# Side-chain replacements in a nanobody against CutA

The site on this target mixes several kinds of chemistry. Charged side chains lie on helices and a strand, close to a cysteine, a valine and exposed aromatic rings, while a loop offers bare backbone for hydrogen bonding. A binder has to cover the nonpolar patches without stranding the polar groups beside them.

The target is the divalent cation tolerance protein CutA from an unclassified Pseudonocardia, and the binder is a nanobody of 118 residues. All structures and binding effects here come from computation, not from experiment.

Target sequence: MTLWEVSTATPTESDARALARSAVQAGLAAGAQVEGPVGSVFVHQGEYGEGQEWRVSLMTSEARRVALQGHLVECHVWENPQVTWRELGASDGCADWVERVTRAD

Starting nanobody: EVQLVESGGGLVQPGGSLRLSCAASGYTVEGKWNGWYRQAPGKGREFVAAITGSGITLYADSVKGRFTISRDNSKNTVYLQMNSLRAEDTAVYYCAARRSGRPAGLYWGQGTQVTVSS

Predicted starting complex, target first:
Amino acid sequence: MTLWEVSTATPTESDARALARSAVQAGLAAGAQVEGPVGSVFVHQGEYGEGQEWRVSLMTSEARRVALQGHLVECHVWENPQVTWRELGASDGCADWVERVTRAD
Amino acid sequence: EVQLVESGGGLVQPGGSLRLSCAASGYTVEGKWNGWYRQAPGKGREFVAAITGSGITLYADSVKGRFTISRDNSKNTVYLQMNSLRAEDTAVYYCAARRSGRPAGLYWGQGTQVTVSS
């Protein structure tokens, strides 16, 4: 059983909460955390930039990971958002819960 | 050259309804993400609703069940139907569209005032 954390960031807290809610209510993630503000530094098209963002971290199953990634890209306020993912270790109870609430059927 | 023009705001009693319109030019709304935001006096601009290119709709918790976003491709217009209005919905409402090629950017309209008071 493989669990995933899928992450993105948005320009405001209200954007982050709306995105997180949409994913959880669609059954694509079992839960989500919104964290921020966080400092953001980056280079875009050769230009250095800084700003503030709100992170959205979502927990999901292998069965729904790709669908969740697509949902985040589709619903994000930015056209080309960062969406990253990493594998999670989880306690048995947590893993069972995530699998149950994200089951496709 | 993208222009978003909001209309349909006004003064309304609590429990009333309004429909906001966002007419786009230099930008085709079909197949695109579009959103509504609002800004109350002394507060930051906050998300209200969005419709994606595929028709997925998103809502802030405070408006879910009362507001409905929709799109009319033939008129190149995005709508926000606001029902069961409350005093806390008082704000300037802004239409937004993604700015292509800029990860941090949105195009904004000039806004339309919605005032809910008895």
């Amino acid at each position: 059983m493989t669990l995933w954390e899928v992450s993105t960031a948005t320009p405001t807290e209200s954007d982050a909460r709306a995105l997180a809610r949409s994913a959880v209510q669609a059954g694509l993630a079992a839960g989500a955390q919104v964290e921020g503000p966080v400092g953001s530094v980056f280079v875009h098209q050769g230009e250095y930039g800084e700003g503030q963002e709100w992170r959205v971290s979502l927990m999901t199953s292998e069965a729904r990971r790709v669908a969740l990634q697509g949902h985040l890209v589709e619903c994000h306020v930015w056209e080309n958002p960062q969406v990253t993912w990493r594998e999670l270790g989880a306690s048995d109870g947590c893993a069972d819960w995530v699998e149950r609430v994200t089951r496709a059927d | 050259e993208v222009q978003l023009v909001e209309s349909g705001g006004g003064l309304v009693q609590p429990g009333g309804s309004l429909r906001l319109s966002c007419a786009a030019s230099g930008y085709t709304v079909e197949g695109k993400w579009n959103g509504w935001y609002r800004q109350a006096p002394g507060k930051g601009r906050e998300f209200v609703a969005a419709i994606t290119g595929s028709g997925i709709t998103l809502y802030a918790d405070s408006v879910k069940g009362r507001f409905t976003i929709s799109r009319d491709n033939s008129k190149n217009t995005v709508y926000l139907q606001m029902n069961s209005l409350r005093a806390e919905d008082t704000a300037v409402y802004y239409c937004a569209a993604r700015r292509s090629g800029r990860p941090a950017g949105l195009y904004w309209g000039q806004g339309t005032q919605v005032t809910v008071s008895s």

Residues are numbered sequentially along each chain, not by an antibody scheme. In the starting model, the binder's framework meets the target helix carrying Ser14, Asp15 and Arg21. CDR1 and CDR2 gather around the target's Glu74 and Cys75, and CDR3 follows the target loop through Val77, Trp78 and Glu79. Each trial makes one replacement in the best design so far and is compared with that design.

## Trial 1: G101R

Gly101, in the binder's CDR3, only grazes the target's His44, Gln45 and Glu79. With arginine here, predicted affinity is essentially unchanged, and glycine stays. The new side chain rests against His44 and Gln45, while the binder's Arg102 gains a hydrogen bond to target Ser40 and a salt bridge to target Glu53. The cost of ordering long, flexible side chains may offset these contacts.

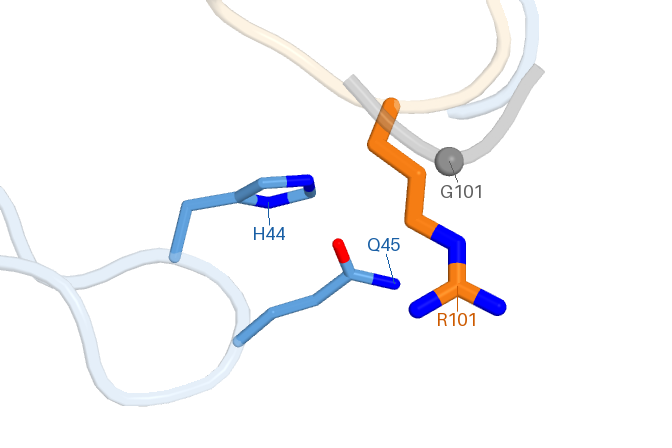
G101R near target His44 and Gln45, with the old binder laid onto the new pose; in the close-ups the old side chain is gray, the new one orange and target residues blue. Dashes in these pictures mark polar contacts in a single prediction; the text follows the consensus of the predictions, so the two can differ.

## Trial 2: L58F

Leu58 in CDR2 lies against the target's Ser22 and Cys75, bridging two helices. Phenylalanine is predicted to bind about as tightly, so leucine is kept. The ring preserves both contacts and also reaches target Ala18. This patch seems to accept a larger hydrophobic group without rewarding it.

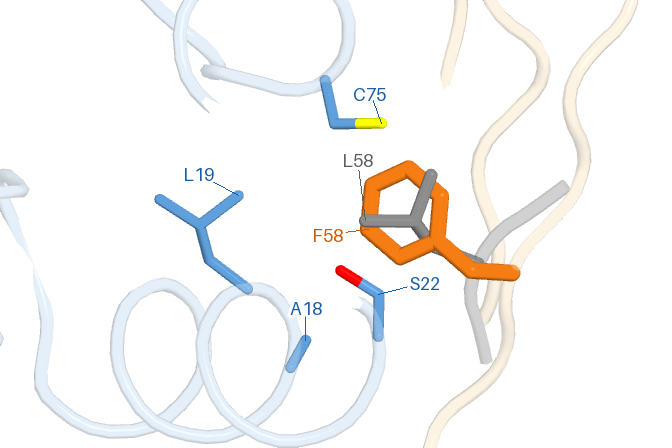
L58F with target Ala18, Leu19, Ser22 and Cys75.

## Trial 3: Y59D

Tyr59 in CDR2 hydrogen-bonds to the target's Arg21 through its backbone. The aspartate variant is predicted to bind more tightly and becomes the best design so far.

Asp59 keeps the backbone bond and adds a salt bridge to Arg21, which already pairs with the binder's Asp61. A second carboxylate beside this positive group is the likely source of the gain. It comes even though the binder's Lys64 loses its hydrogen bond to target Gln25 and settles against Arg21, bringing like charges together.

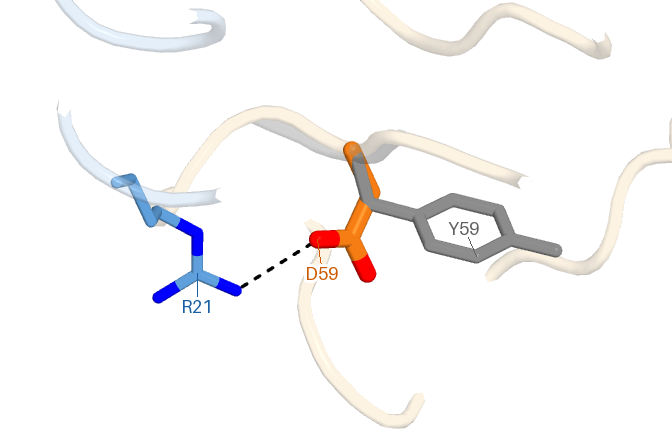
Y59D beside target Arg21.

## Trial 4: G53R

Gly53 in CDR2 has only marginal contact with the target's Glu74. Arginine here gives a predicted loss and is dropped. It forms no salt bridge and remains at the fringe of Glu74, while the binder's Ile56 loses contact with target Cys75. Glycine may permit a loop shape that a bulky residue disturbs.

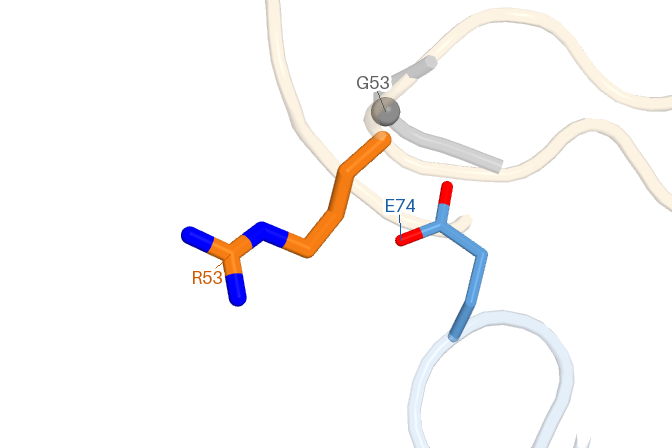
G53R near target Glu74.

## Trial 5: L58E

This replacement puts a carboxylate where the binder's Leu58 covers target Ser22 and Cys75. Predicted affinity decreases sharply, and leucine stays. The modelled complex is too uncertain for its contacts to be read. Since leucine and phenylalanine both suit the position, the probable cause is a charge forced into a largely nonpolar patch, where it gives up water and finds no partner.

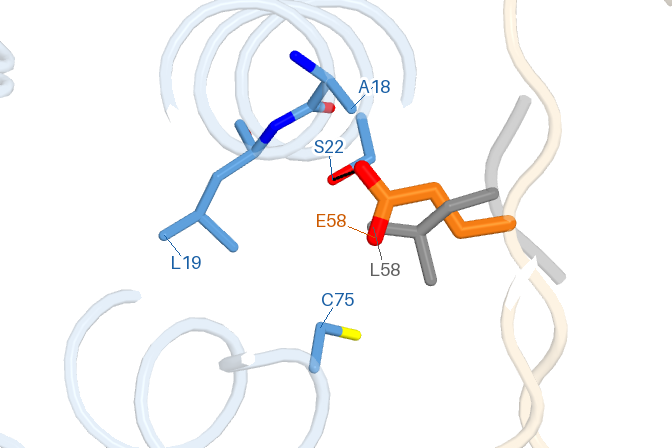
L58E with target Ala18, Leu19, Ser22 and Cys75.

## Trial 6: R102Y

Arg102 in CDR3 just brushes the target's Gln45. Tyrosine brings neither a predicted gain nor a loss and is not adopted. Its backbone hydrogen-bonds to target His44, and the residue lies against Trp78, Pro81 and Gln82. The binder's Pro103 also reaches target Phe42. The richer contacts do not explain the flat outcome.

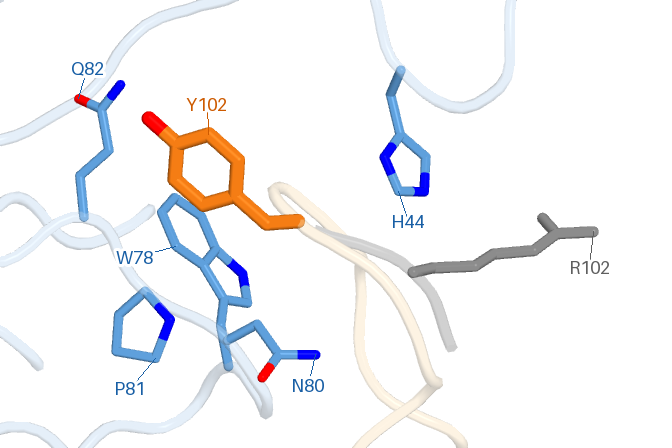
R102Y with target His44, Trp78, Asn80, Pro81 and Gln82, the old binder laid onto the new pose.

## Trial 7: P103R

Pro103 in CDR3 sits against the target's His44. With arginine in its place, predicted affinity increases, and the replacement is carried forward alongside Y59D.

Arg103 lies against target Phe42 and Trp78 and forms a salt bridge with Glu53. Arginine plausibly suits this spot because its long chain and flat guanidinium group can rest on aromatic rings while its charge reaches the acid. Removing proline may also free the loop. Elsewhere, the binder's Trp33, Ile56 and Arg98 gain contacts with target Cys75, Glu74 and Val77, respectively, so the benefit may not be wholly local.

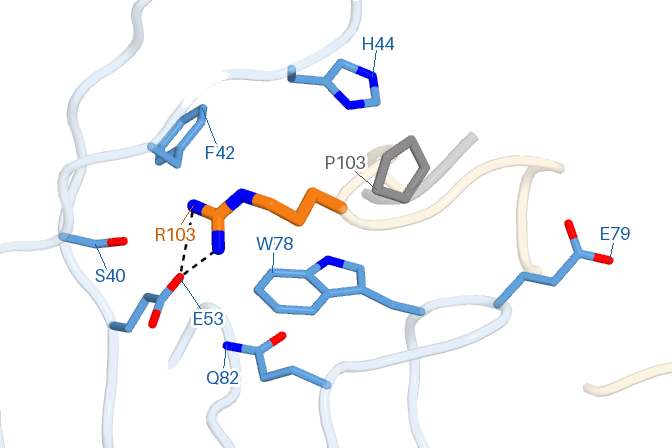
P103R among target Ser40, Phe42, His44, Glu53, Trp78, Glu79 and Gln82.

## Trial 8: R102N

In the best design so far, the binder's Arg102 now touches target Asn80. Asparagine leaves predicted affinity about level, so arginine remains. Asn102 contacts target His44 and Asn80, hydrogen-bonding to the former through its own backbone and to the backbone of the latter. The binder's Arg98, Gly101 and Arg103 also gain hydrogen bonds, while Ile56 slips off target Glu74. The new bonds may largely substitute for ones otherwise made with water.

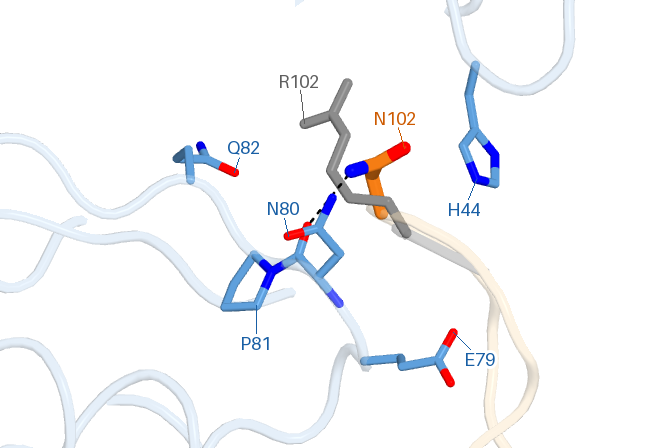
R102N with target His44, Glu79, Asn80, Pro81 and Gln82.

## Trial 9: R99E

Arg99 in CDR3 makes only glancing contact with the target's Glu79. The glutamate variant is predicted to bind more weakly and is set aside. Glu99 is similarly peripheral, and the binder's Arg103 gains a contact with target His44, so direct contacts do not account for the loss. Longer-range electrostatics might, since the charge reversal occurs near an acidic stretch of the target.

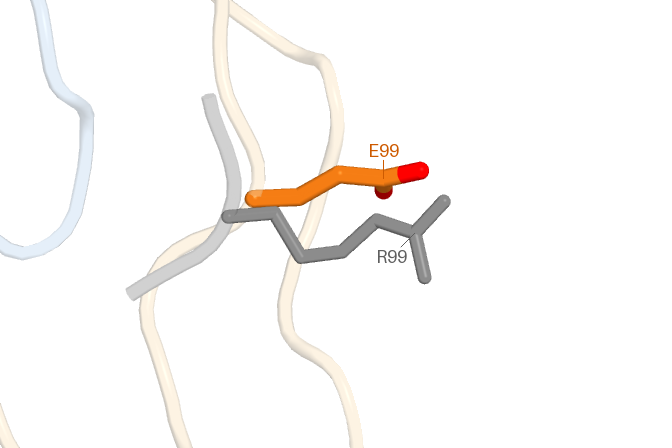
R99E, with no target residue close enough to be drawn.

## Trial 10: T52L

Thr52 in CDR2 hydrogen-bonds to the target's Glu74 and fits against both Glu74 and Cys75. Leucine produces a large predicted loss, and threonine is retained. Leu52 still touches both residues but has no hydroxyl for the hydrogen bond. The binder's Trp33 loses its packing with Cys75, and Ile56 parts from both Glu74 and Cys75. A new bond from binder Arg102 to target Gln82 does not compensate. The missing hydroxyl and the extra bulk probably both matter.

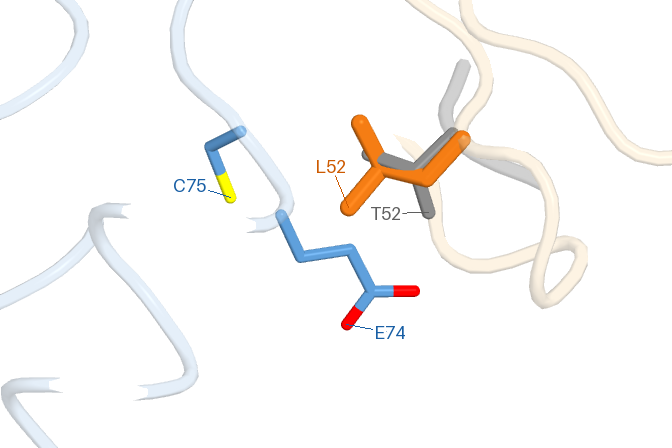
T52L against target Glu74 and Cys75.

## Trial 11: W33E

Trp33 in CDR1 donates a hydrogen bond to the backbone of target Cys75 and covers Cys75 and Val77. With glutamate, the nanobody is predicted to bind far more weakly, so tryptophan stays. No reliable binding arrangement emerges for this variant. Glutamate lacks both the broad nonpolar face of the indole and its NH donor, and it would bring negative charge toward a backbone carbonyl, any of which could contribute.

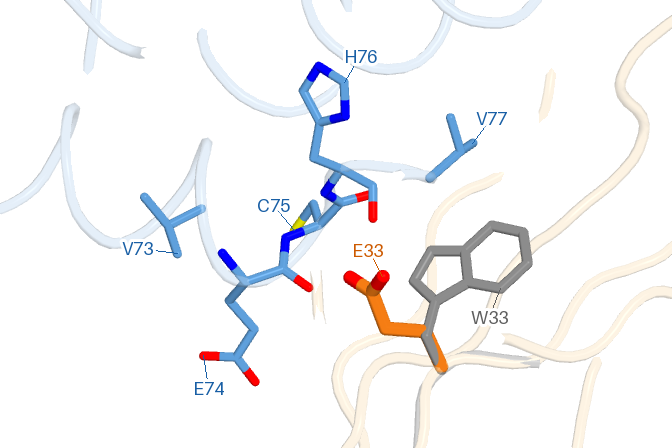
W33E laid onto the earlier design's pose, with target Val73, Glu74, Cys75, His76 and Val77.

## Trial 12: R102F

Phenylalanine replaces the binder's Arg102, which leans on target Asn80. Predicted affinity holds steady, and the replacement is not kept. The ring lies against target Phe42 and His44 instead. Arginine, tyrosine, asparagine and phenylalanine make different contacts here with similar results, suggesting that this position depends little on its side chain.

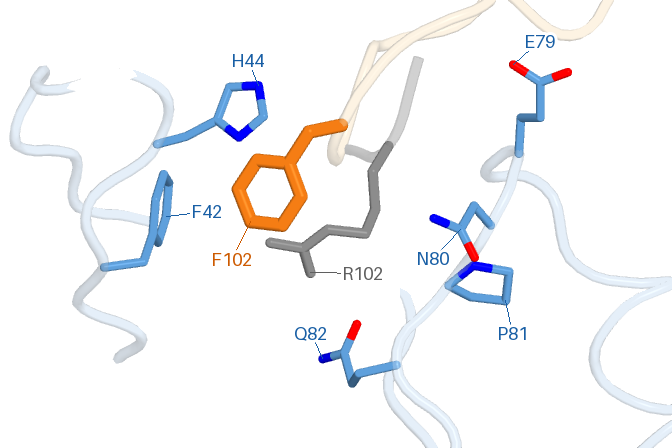
R102F with target Phe42, His44, Glu79, Asn80, Pro81 and Gln82.

## Trial 13: S54R

Ser54 in CDR2 hydrogen-bonds to the target's Glu74 through both backbone and side chain. Arginine makes no appreciable difference to predicted affinity, so serine remains. Arg54 keeps the backbone bond and lies along Glu74 without forming a salt bridge. The binder's Ile56 loses contact with Glu74, while Arg102 gains a hydrogen bond to target Gln82. The serine hydroxyl appears replaceable, perhaps because the backbone bond survives.

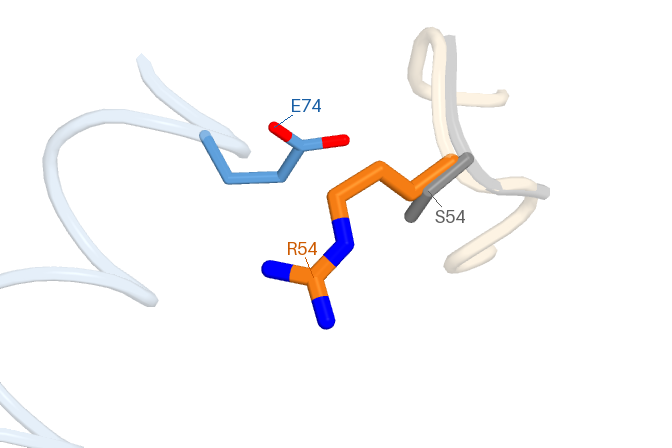
S54R beside target Glu74.

## Trial 14: A104V

Ala104 in CDR3 makes a backbone hydrogen bond to the target's Trp78. The valine variant is predicted to bind much as before and is not taken up. The same bond persists and nothing is added, as expected if this position works mainly through its backbone.

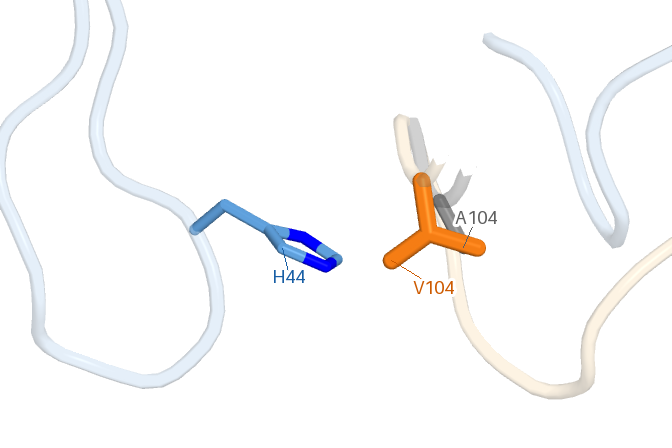
A104V near target His44.

## Trial 15: T52F

An aromatic ring takes the place of the binder's Thr52, which touches target Glu74 and Cys75 and hydrogen-bonds to Glu74. The predicted loss is large, and threonine stays. Phe52 contacts both residues but cannot make that bond. The binder's Trp33 loses its hydrogen bond and packing with Cys75, and Ser54 loses its backbone bond to Glu74, although Leu106 gains contact with target Val77. As with leucine, a larger nonpolar group seems to displace neighbors while removing a polar anchor.

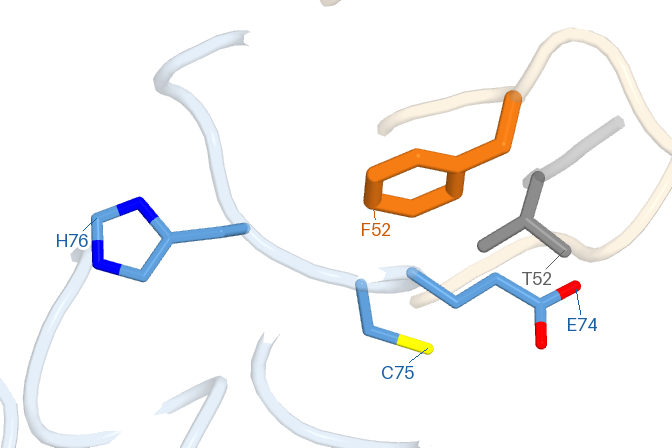
T52F with target Glu74, Cys75 and His76.

## Trial 16: S100N

Ser100 in CDR3 lies at the very edge of contact with the target's Glu79. Asparagine is neutral for predicted affinity, and serine is kept. Asn100 is just as marginal, though the binder's Arg102 gains a backbone-to-backbone hydrogen bond with Glu79 and a bond to target Gln82. Both small polar residues probably face mostly solvent.

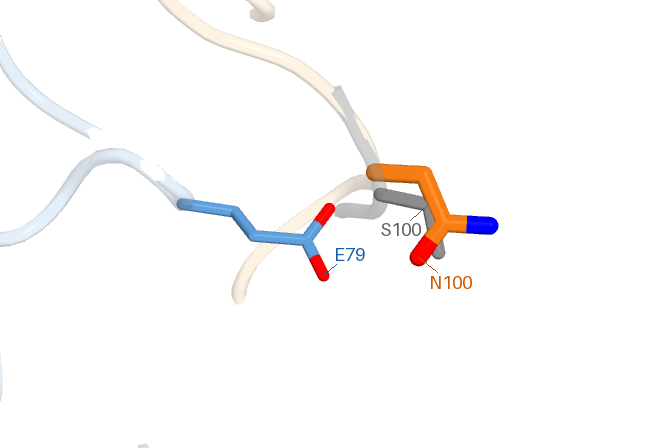
S100N near target Glu79.

## The resulting design

The best design overall carries Y59D + P103R. It is predicted to bind far more tightly than the starting nanobody, and its interface is modelled with confidence.

Final sequence: EVQLVESGGGLVQPGGSLRLSCAASGYTVEGKWNGWYRQAPGKGREFVAAITGSGITLDADSVKGRFTISRDNSKNTVYLQMNSLRAEDTAVYYCAARRSGRRAGLYWGQGTQVTVSS

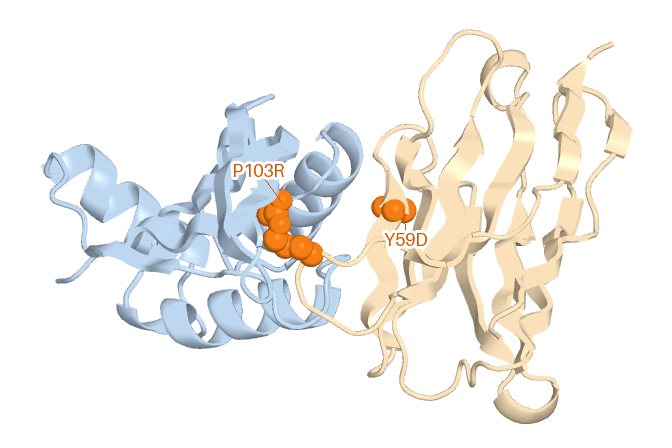
The whole final complex, with the target pale blue, the binder pale orange and the side chains that differ from the start shown as orange spheres.

## What this target wants from a binder

The predictions favor a closely fitted center around the target's Glu74, Cys75 and Val77. On the binder, that means tryptophan at position 33, a small hydrogen-bonding residue such as threonine at 52, glycine at 53, and leucine or phenylalanine at 58. The binder's Tyr37, Phe47 and Arg98 also contact the target in the model, but their importance is untested.

On either side of this center, the predicted gains come with well-placed charges: aspartate at binder position 59 facing target Arg21, and arginine at 103 reaching target Glu53 beside Phe42 and Trp78. Binder positions 54, 100, 101, 102 and 104 tolerate the replacements tried, with no predicted benefit even where contacts are added.

The predictions argue against glutamate at binder positions 33, 58 and 99, bulky nonpolar groups at 52, and arginine at 53. They favor charges that meet a specific partner while leaving the packing and hydrogen bonds around the target's Glu74 and Cys75 intact.